Fitting an antibody Fv to a Vibrio YciI family protein

A proline sits near the end of a helix in the target, a YciI family protein from Vibrio, just before the chain turns into a loop. The starting antibody Fv covers this corner and reaches across to a second helix. The structures and binding outcomes that follow are all predictions, with no measurements behind them.

Target sequence: MAWIAFLSNKQSHLMSSELLEAHIEYLRKIWPTGVLTLCGPLADDTAIMVFNVDSEQQAKLLVDGDPFSEVNYYQNVRYVEFMDANPGNNFLFEEALRIMSTSEYKSKIDMLKLSRI

Starting Fv: VH: QVQLVQSGAELKKPGASVKLSCKASGYTSDDYFISWVKQATGQGLEWIGEIDALNGKTYYNEKFKGRATLTADKSTSTAYMELRSLRSEDSAVYFCARQIMENIFEIWGTGTTVTVSS VL: DIQMTQSPSSLSASVGDRVTITCKASDHIYLLLAWYQQKPGQAPRLLISGAAVRQTGVPSRFSGSGTGKDYTLTISSLQPEDFATYYCQQIYSNHYTFGGGTKVEIK

This is the structural model for those sequences.
Amino acid sequence: MAWIAFLSNKQSHLMSSELLEAHIEYLRKIWPTGVLTLCGPLADDTAIMVFNVDSEQQAKLLVDGDPFSEVNYYQNVRYVEFMDANPGNNFLFEEALRIMSTSEYKSKIDMLKLSRI
Amino acid sequence: QVQLVQSGAELKKPGASVKLSCKASGYTSDDYFISWVKQATGQGLEWIGEIDALNGKTYYNEKFKGRATLTADKSTSTAYMELRSLRSEDSAVYFCARQIMENIFEIWGTGTTVTVSS
Amino acid sequence: DIQMTQSPSSLSASVGDRVTITCKASDHIYLLLAWYQQKPGQAPRLLISGAAVRQTGVPSRFSGSGTGKDYTLTISSLQPEDFATYYCQQIYSNHYTFGGGTKVEIK
């Protein structure tokens, strides 16, 4: 499983060349470990970081270790678990089939059918 | 596959110097850091320092500053560690290790045994 | 400098046992911890980086976890080839430090 951190409420006035260099140095430290697989700014002044970790707590630790967090450069962080869909796992086909066979899923589908009027 | 081939065993007297080599084979010289790690007999691992094989910039464990010198030769893909003013406590196996971006010790050399005795 | 306190220093276990090795950092290292295996007469081998990310070719019985200052290597079912000494290493600071090692002996 993987975790996405959505970073928002950017405080642009806190940026400096020193802060940027510290942030880049942090990214260079964590990237080779395999815990960070994707990160970058979004066009709406937010950012994402995608972590290969087992829990929200671990994702939060990695965000908290970033020099940006020392100055609260992004004041809001939302963590969401996701599953990576790629050719190697046939875009999660077998996982989807497993989910479709659960009683929990079948109950949800039955509720949606009842909402058709 | 990248291998780190280290120089052969050394027998030295106290006060002498030793220069150890670590040659990367099966890979180009342009893209790695090399760390040196000491392991005395029956002891744990102790980091000595690291060198950027591209530009020669070095960082040392303060315990070894002034006695250890790290160098690299890009043309031969070889890193070197010189340890001066040898003491009996310098008797150890010395490993080199290749690092990704100054942190992970991805590939380790075979080690070089240094014996310092009177 | 960040000190790494590794425990136990040695342990004896049987094939099939679950083995747990711990490392405690003197300061927060934010999951920037590696685990190495070293067999007698050999160089260390990188097993796990980022506290929990297994390297290619490392069996799934090896797992890592941890938060803040406290990190664990677990071998879920010990095999004869797992007889070795294990070391943790923090890679957060530029002054890398290792734990003291854990020698795993098979009964």

Numbering runs sequentially along each chain and follows no antibody scheme. Binder residues carry the prefix VH or VL, and residues without a prefix belong to the target.

At the outset, VH I100, VH M101 and VH I104 of CDR-H3 gather around the proline, P32. VH N103, VL Y92 and VL N94 form hydrogen bonds with K29, while CDR-L1 lies against Q58, L61, L62 and G65. Each new design is compared with the working design, the best one found so far.

Were the binder to take on VH I100V, VL L32P and VL S49P, the predicted result would be weaker binding. The original residues touch P32, the K29–I30 pair and T33, respectively, and the mutant cannot be placed reliably on the target. Proline restricts the backbone and cannot supply serine's hydrogen bond to T33, but the three effects cannot be separated.

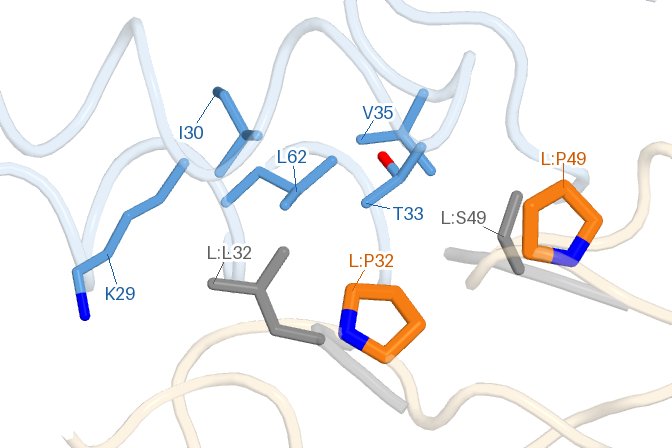
VL L32P and VL S49P are overlaid on the earlier pose near K29, I30 and T33, with old side chains gray, new ones orange and target residues blue. The close-ups each come from a single predicted structure, whose polar contacts are dashed; the text follows the consensus of the predictions, so the two can differ.

If VL I91L goes ahead, the working design is expected to be outperformed. This CDR-L3 residue grazes K29 and T33 as isoleucine and only K29 as leucine. Elsewhere, VH M101 gains contact with W31, and VH N103 trades its hydrogen bond to the K29 backbone for packing. The benefit may therefore be indirect, arising from how the loops settle. The mutation is carried forward.

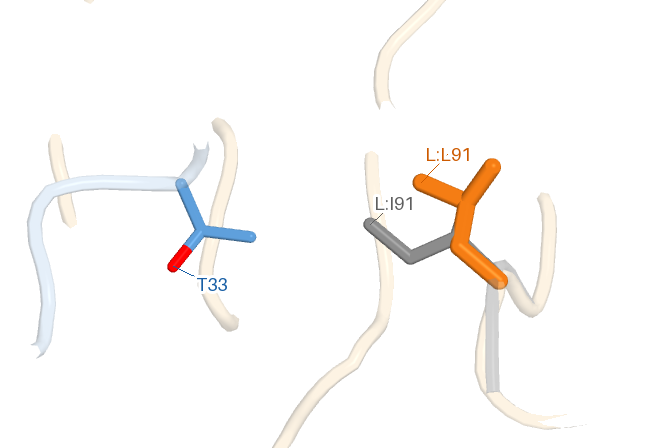
VL I91L is shown beside T33.

The binder bearing VH I104R is predicted to engage the target far less tightly than the working design does. The isoleucine rests against P32 and T33, whereas the arginine design has no dependable pose. In these surroundings, a long, charged side chain seems a poor substitute for a compact, nonpolar one.

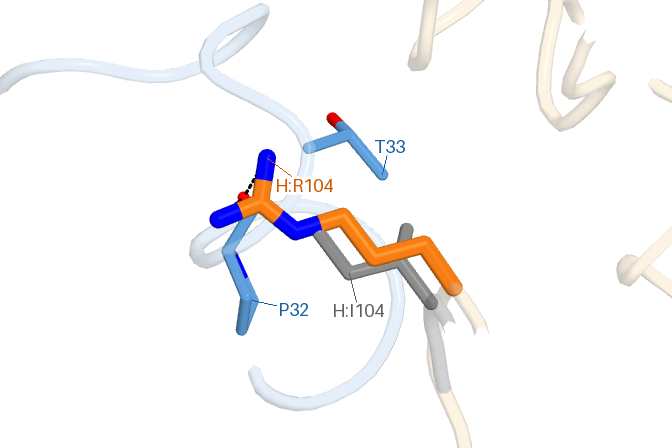
VH I104R is shown with P32 and T33.

With VL Y30R, the binder likely ranks below the working design. The CDR-L1 tyrosine lies against D64 and G65. Arginine keeps the G65 contact and donates a hydrogen bond to the L61 backbone. VH N103 also regains its bond to K29, but VH M101 loses W31. The added hydrogen bonds apparently do not repay the lost packing here.

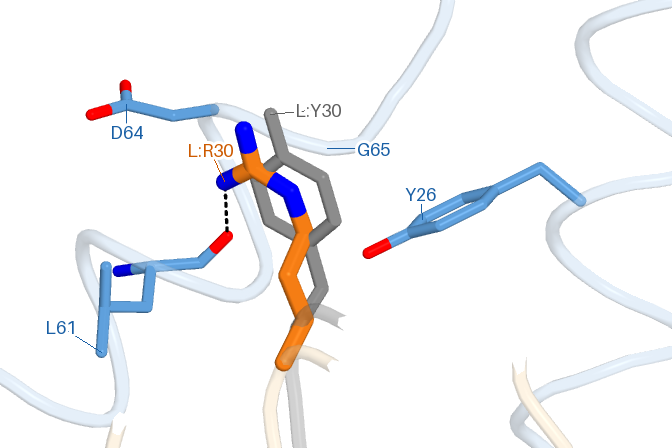
VL Y30R is shown among Y26, L61, D64 and G65.

After VH I104R and VL Y30R together, modelled binding deteriorates sharply. The pair replaces side chains that cover P32 and T33 on one helix and D64 and G65 on the other, and no convincing complex emerges. Neither arginine compensates for the other.

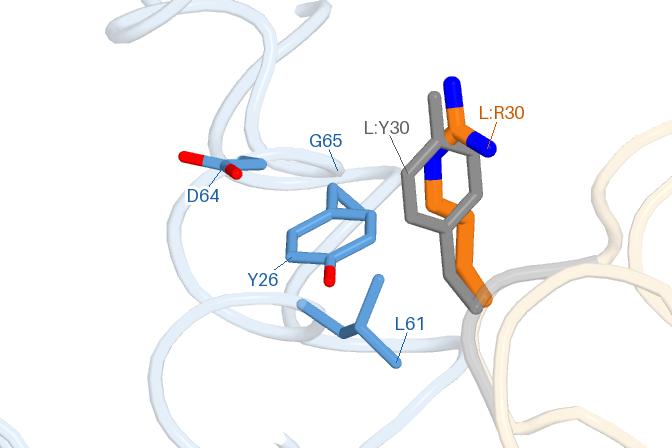
VL Y30R is overlaid on the earlier pose near L61, D64 and G65.

The sequence containing VH I104R, VL V53I and VL Y92H is computed to bind much more loosely. Besides altering the contact with P32 and T33, it changes the CDR-L2 valine that meets G34 and the tyrosine whose backbone bonds to K29. Its new contacts are uncertain. Since VH I104R alone causes a large loss, little can be concluded about its companions.

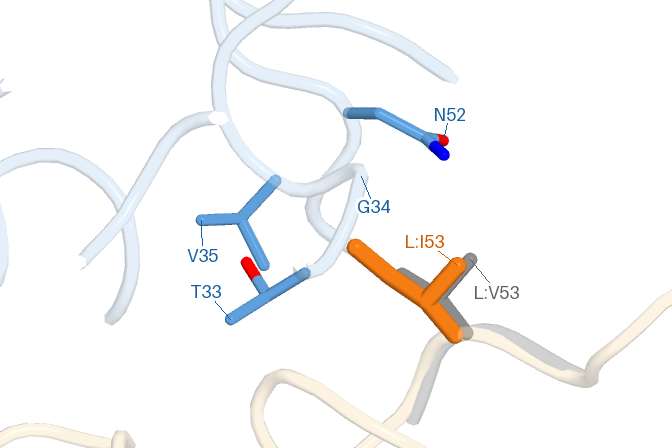
VL V53I is overlaid on the earlier pose beside T33, G34, V35 and N52.

Were the binder to adopt VL S49N, VL G50T and VL V53N, a large loss of binding would be expected. The framework serine bonds to the T33 backbone, the glycine brushes T33 and V35, and the valine covers G34. The mutant finds no trustworthy pose, perhaps because this close approach leaves little room for extra bulk or unpaired polar groups.

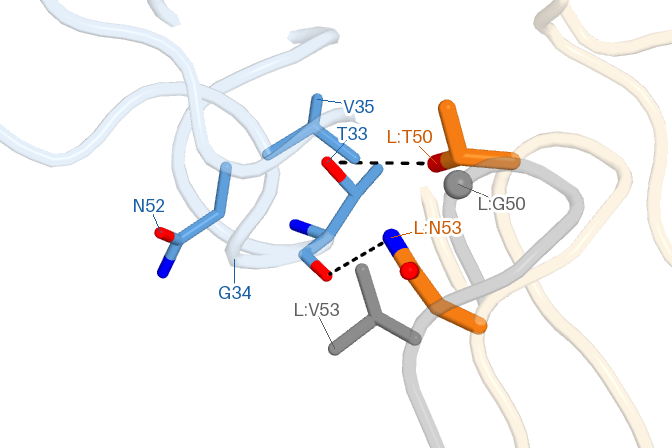
VL V53N and VL G50T are shown with T33, G34, V35 and N52.

If VL G50R is introduced, the working design should remain by far the better binder, according to the prediction. Glycine, with no side chain, only skims T33 and V35. The arginine design cannot be positioned with confidence, but crowding is a reasonable explanation. A residue that makes little contact does not necessarily have free space beside it.

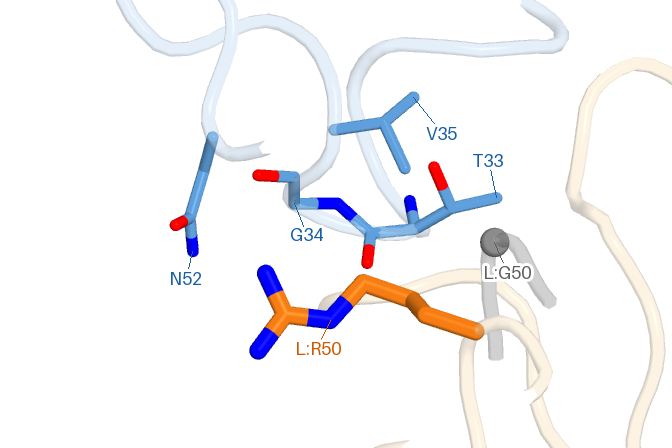
VL G50R is shown near T33, G34, V35 and N52.

The binder bearing VH D31N is predicted to hold the target less tightly. In the working design this CDR-H1 aspartate forms a salt bridge with R28, and with asparagine the pose becomes uncertain. Because the two side chains are almost the same size, the missing negative charge is the likely cause.

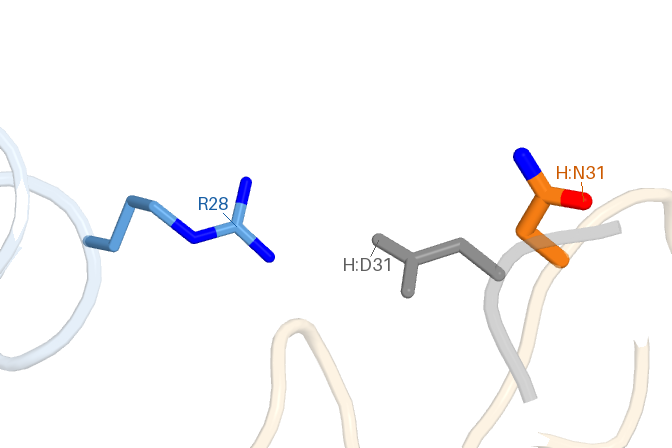
VH D31N is shown beside R28.

With VH I104R and VL V53I, the binder likely ranks far below the working design. The original residues meet P32, T33 and G34, and no reliable arrangement replaces those contacts. Adding one carbon to the valine does not rescue the arginine design.

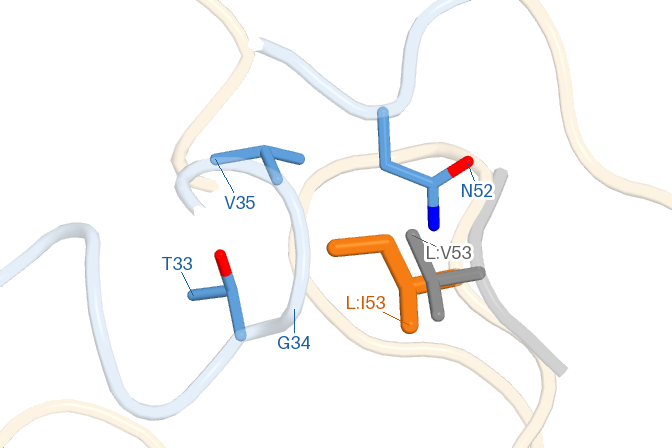
VL V53I is superimposed on the earlier pose near G34 and its neighbours T33 and V35.

After VH D31Y, VH I104Y and VL L31Y, computed binding falls steeply. Aromatic rings replace the salt bridge partner of R28 and the aliphatic side chains lying against P32 and T33 and against Q58 and L62. Lost charge and added bulk could both contribute, although without a credible pose no single tyrosine can be blamed.

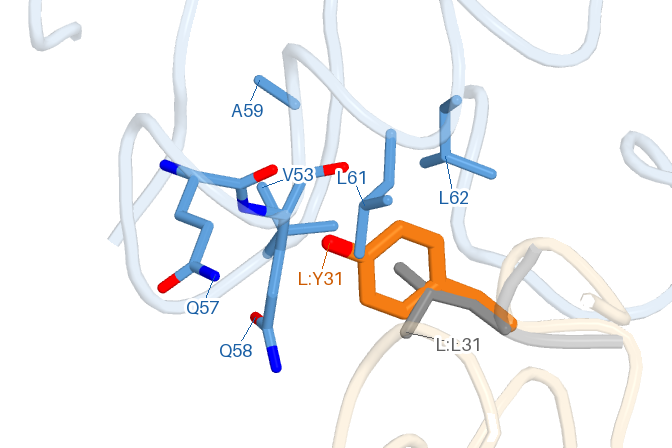
VL L31Y is overlaid on the earlier pose near Q58, L61 and L62.

The sequence containing VL V53E is predicted to bind far more loosely. Valine offers a small nonpolar surface to G34, while the glutamate design has no well-defined placement. Packing against glycine means approaching the target's backbone closely, where a carboxylate would probably shed water without finding a compensating charge.

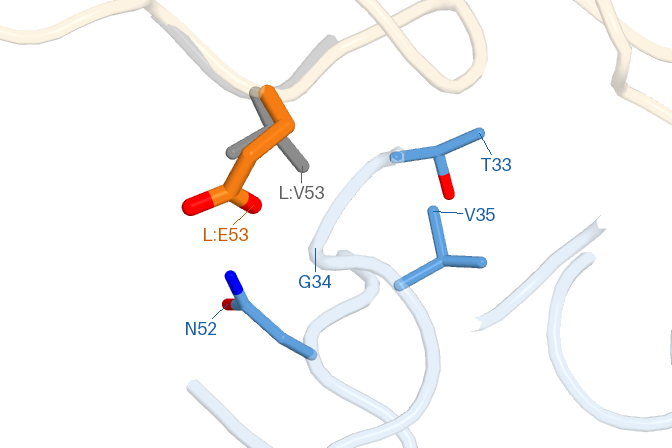
VL V53E is overlaid on the earlier pose beside T33, G34, V35 and N52.

Were the binder to acquire VH I100Y, VH M101E and VL V53K, the expected result would be much weaker binding. The isoleucine touches P32, the methionine spans R28, W31 and P32, and the valine meets G34. Glutamate might in principle pair with R28, but the mutant yields no pose firm enough to show this. Placing charges at two packing positions is a plausible liability.

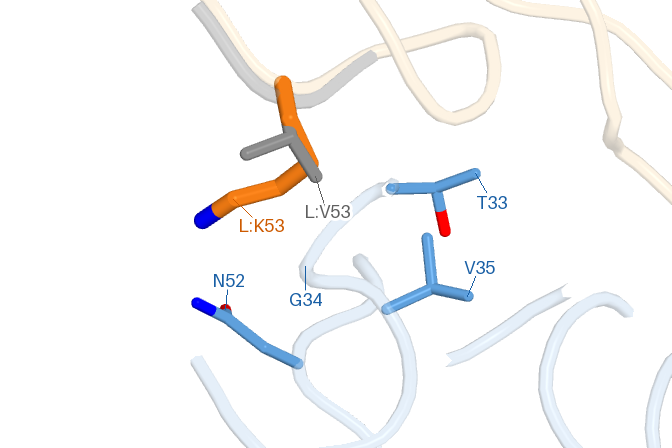
VL V53K is shown with T33, G34, V35 and N52.

If VL Y30A, VL V53T and VL L91V go ahead, the working design is predicted to stay well in front. Alanine removes the ring lying over D64 and G65, threonine brings a hydroxyl to the G34 contact, and valine shortens a residue at the edge of K29. The resulting pose is unclear, so reduced nonpolar coverage is only a possible explanation.

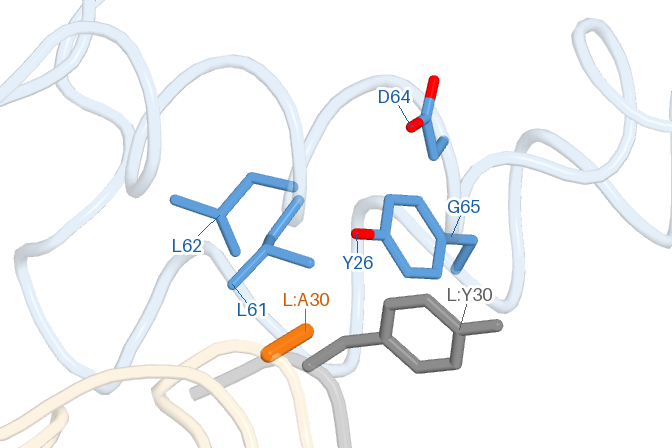
VL Y30A is shown among Y26, L61, L62, D64 and G65.

The binder bearing VH Q99M, VH I104R and VL Y30R is predicted to engage the target far more tightly than the working design does. The glutamine has no persistent target contact, but VH M99 settles against P32. VH R104 gives up the isoleucine's T33 contact, lies along W31, P32 and G34, and hydrogen bonds to the backbones of W31 and L36. VL R30 bonds to the L61 backbone while covering both D64 and G65.

The change spreads across the interface. In CDR-H2, VH D52 forms a salt bridge with R28, VH L54 leans against the same residue, and VH Y59 bonds to E25. Meanwhile VH I100 leaves P32, and VH N103 and VL L32 leave K29.

This design differs from the unsuccessful double arginine design only by VH Q99M, so the methionine makes the difference in that background. It may support an arrangement in which VH R104 can reach backbone carbonyls, good partners for its guanidinium group. Whether it would help without the arginines is untested. All three mutations enter the working design.

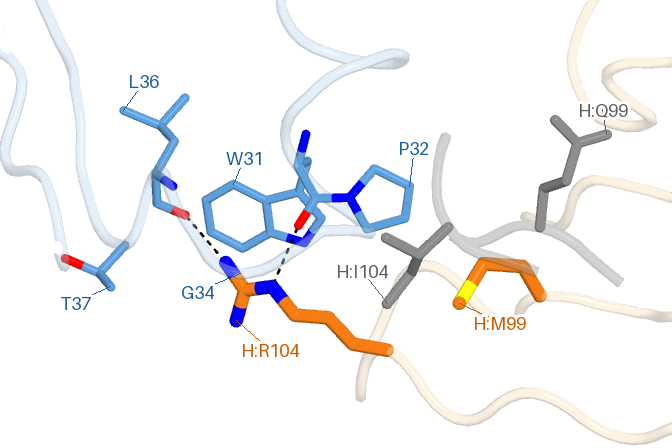
VH I104R and VH Q99M are shown near W31, P32, G34 and L36, with the earlier binder overlaid on the new pose.

With VL L91I and VL Y92H, the binder likely ranks above this working design. Both positions bond to K29 through their backbones before and after mutation, an interaction that needs no particular side chain. VL S93 adds another backbone bond to K29, while VL S49 loses its bond to T33. CDR-L3 may now fit the lysine better, but neither mutation can be credited separately. Both are kept, restoring the starting isoleucine.

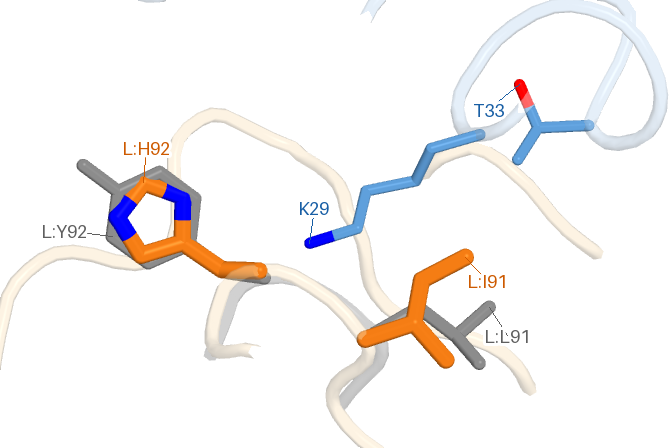
VL L91I and VL Y92H are shown beside K29 and T33.

This last design is the best overall and is predicted to bind far better than the starting Fv, with a confidently modelled interface. Its net mutations are VH Q99M, VH I104R, VL Y30R and VL Y92H.

Final Fv: VH: QVQLVQSGAELKKPGASVKLSCKASGYTSDDYFISWVKQATGQGLEWIGEIDALNGKTYYNEKFKGRATLTADKSTSTAYMELRSLRSEDSAVYFCARMIMENRFEIWGTGTTVTVSS VL: DIQMTQSPSSLSASVGDRVTITCKASDHIRLLLAWYQQKPGQAPRLLISGAAVRQTGVPSRFSGSGTGKDYTLTISSLQPEDFATYYCQQIHSNHYTFGGGTKVEIK

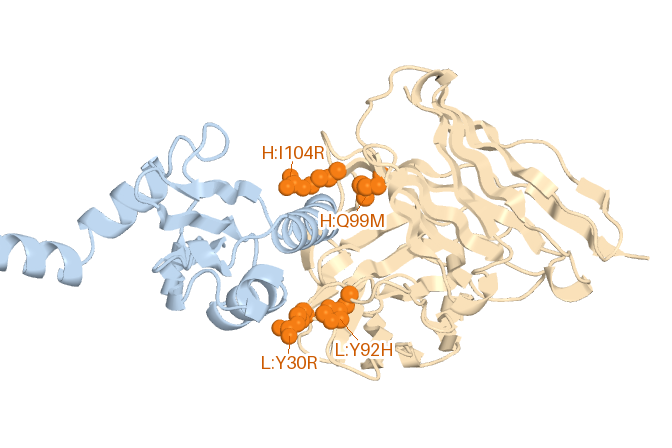
The whole final complex is shown with the target pale blue, the binder pale orange and side chains that differ from the start as orange spheres.

For this target, the predictions favor flexible nonpolar side chains around P32, supplied by VH M99 and VH M101. They favor arginines at VH 104 and VL 30 that bond to the target's backbone, but only when accompanied by VH M99. R28 is best met by the acidic VH D31 and VH D52, with VH F33 and VH L54 packed alongside and VH Y59 bonding to nearby E25. K29 is served by the backbone of VL 91 to 93, and the leucines at VL 31 and VL 32 cover Q58, L62 and I30.

Against T33, G34 and V35, the predictions favor keeping the small VL S49, VL G50 and VL V53. The changes to avoid are a large or charged residue facing that stretch, loss of the charge at VH 31, and either arginine without the supporting methionine.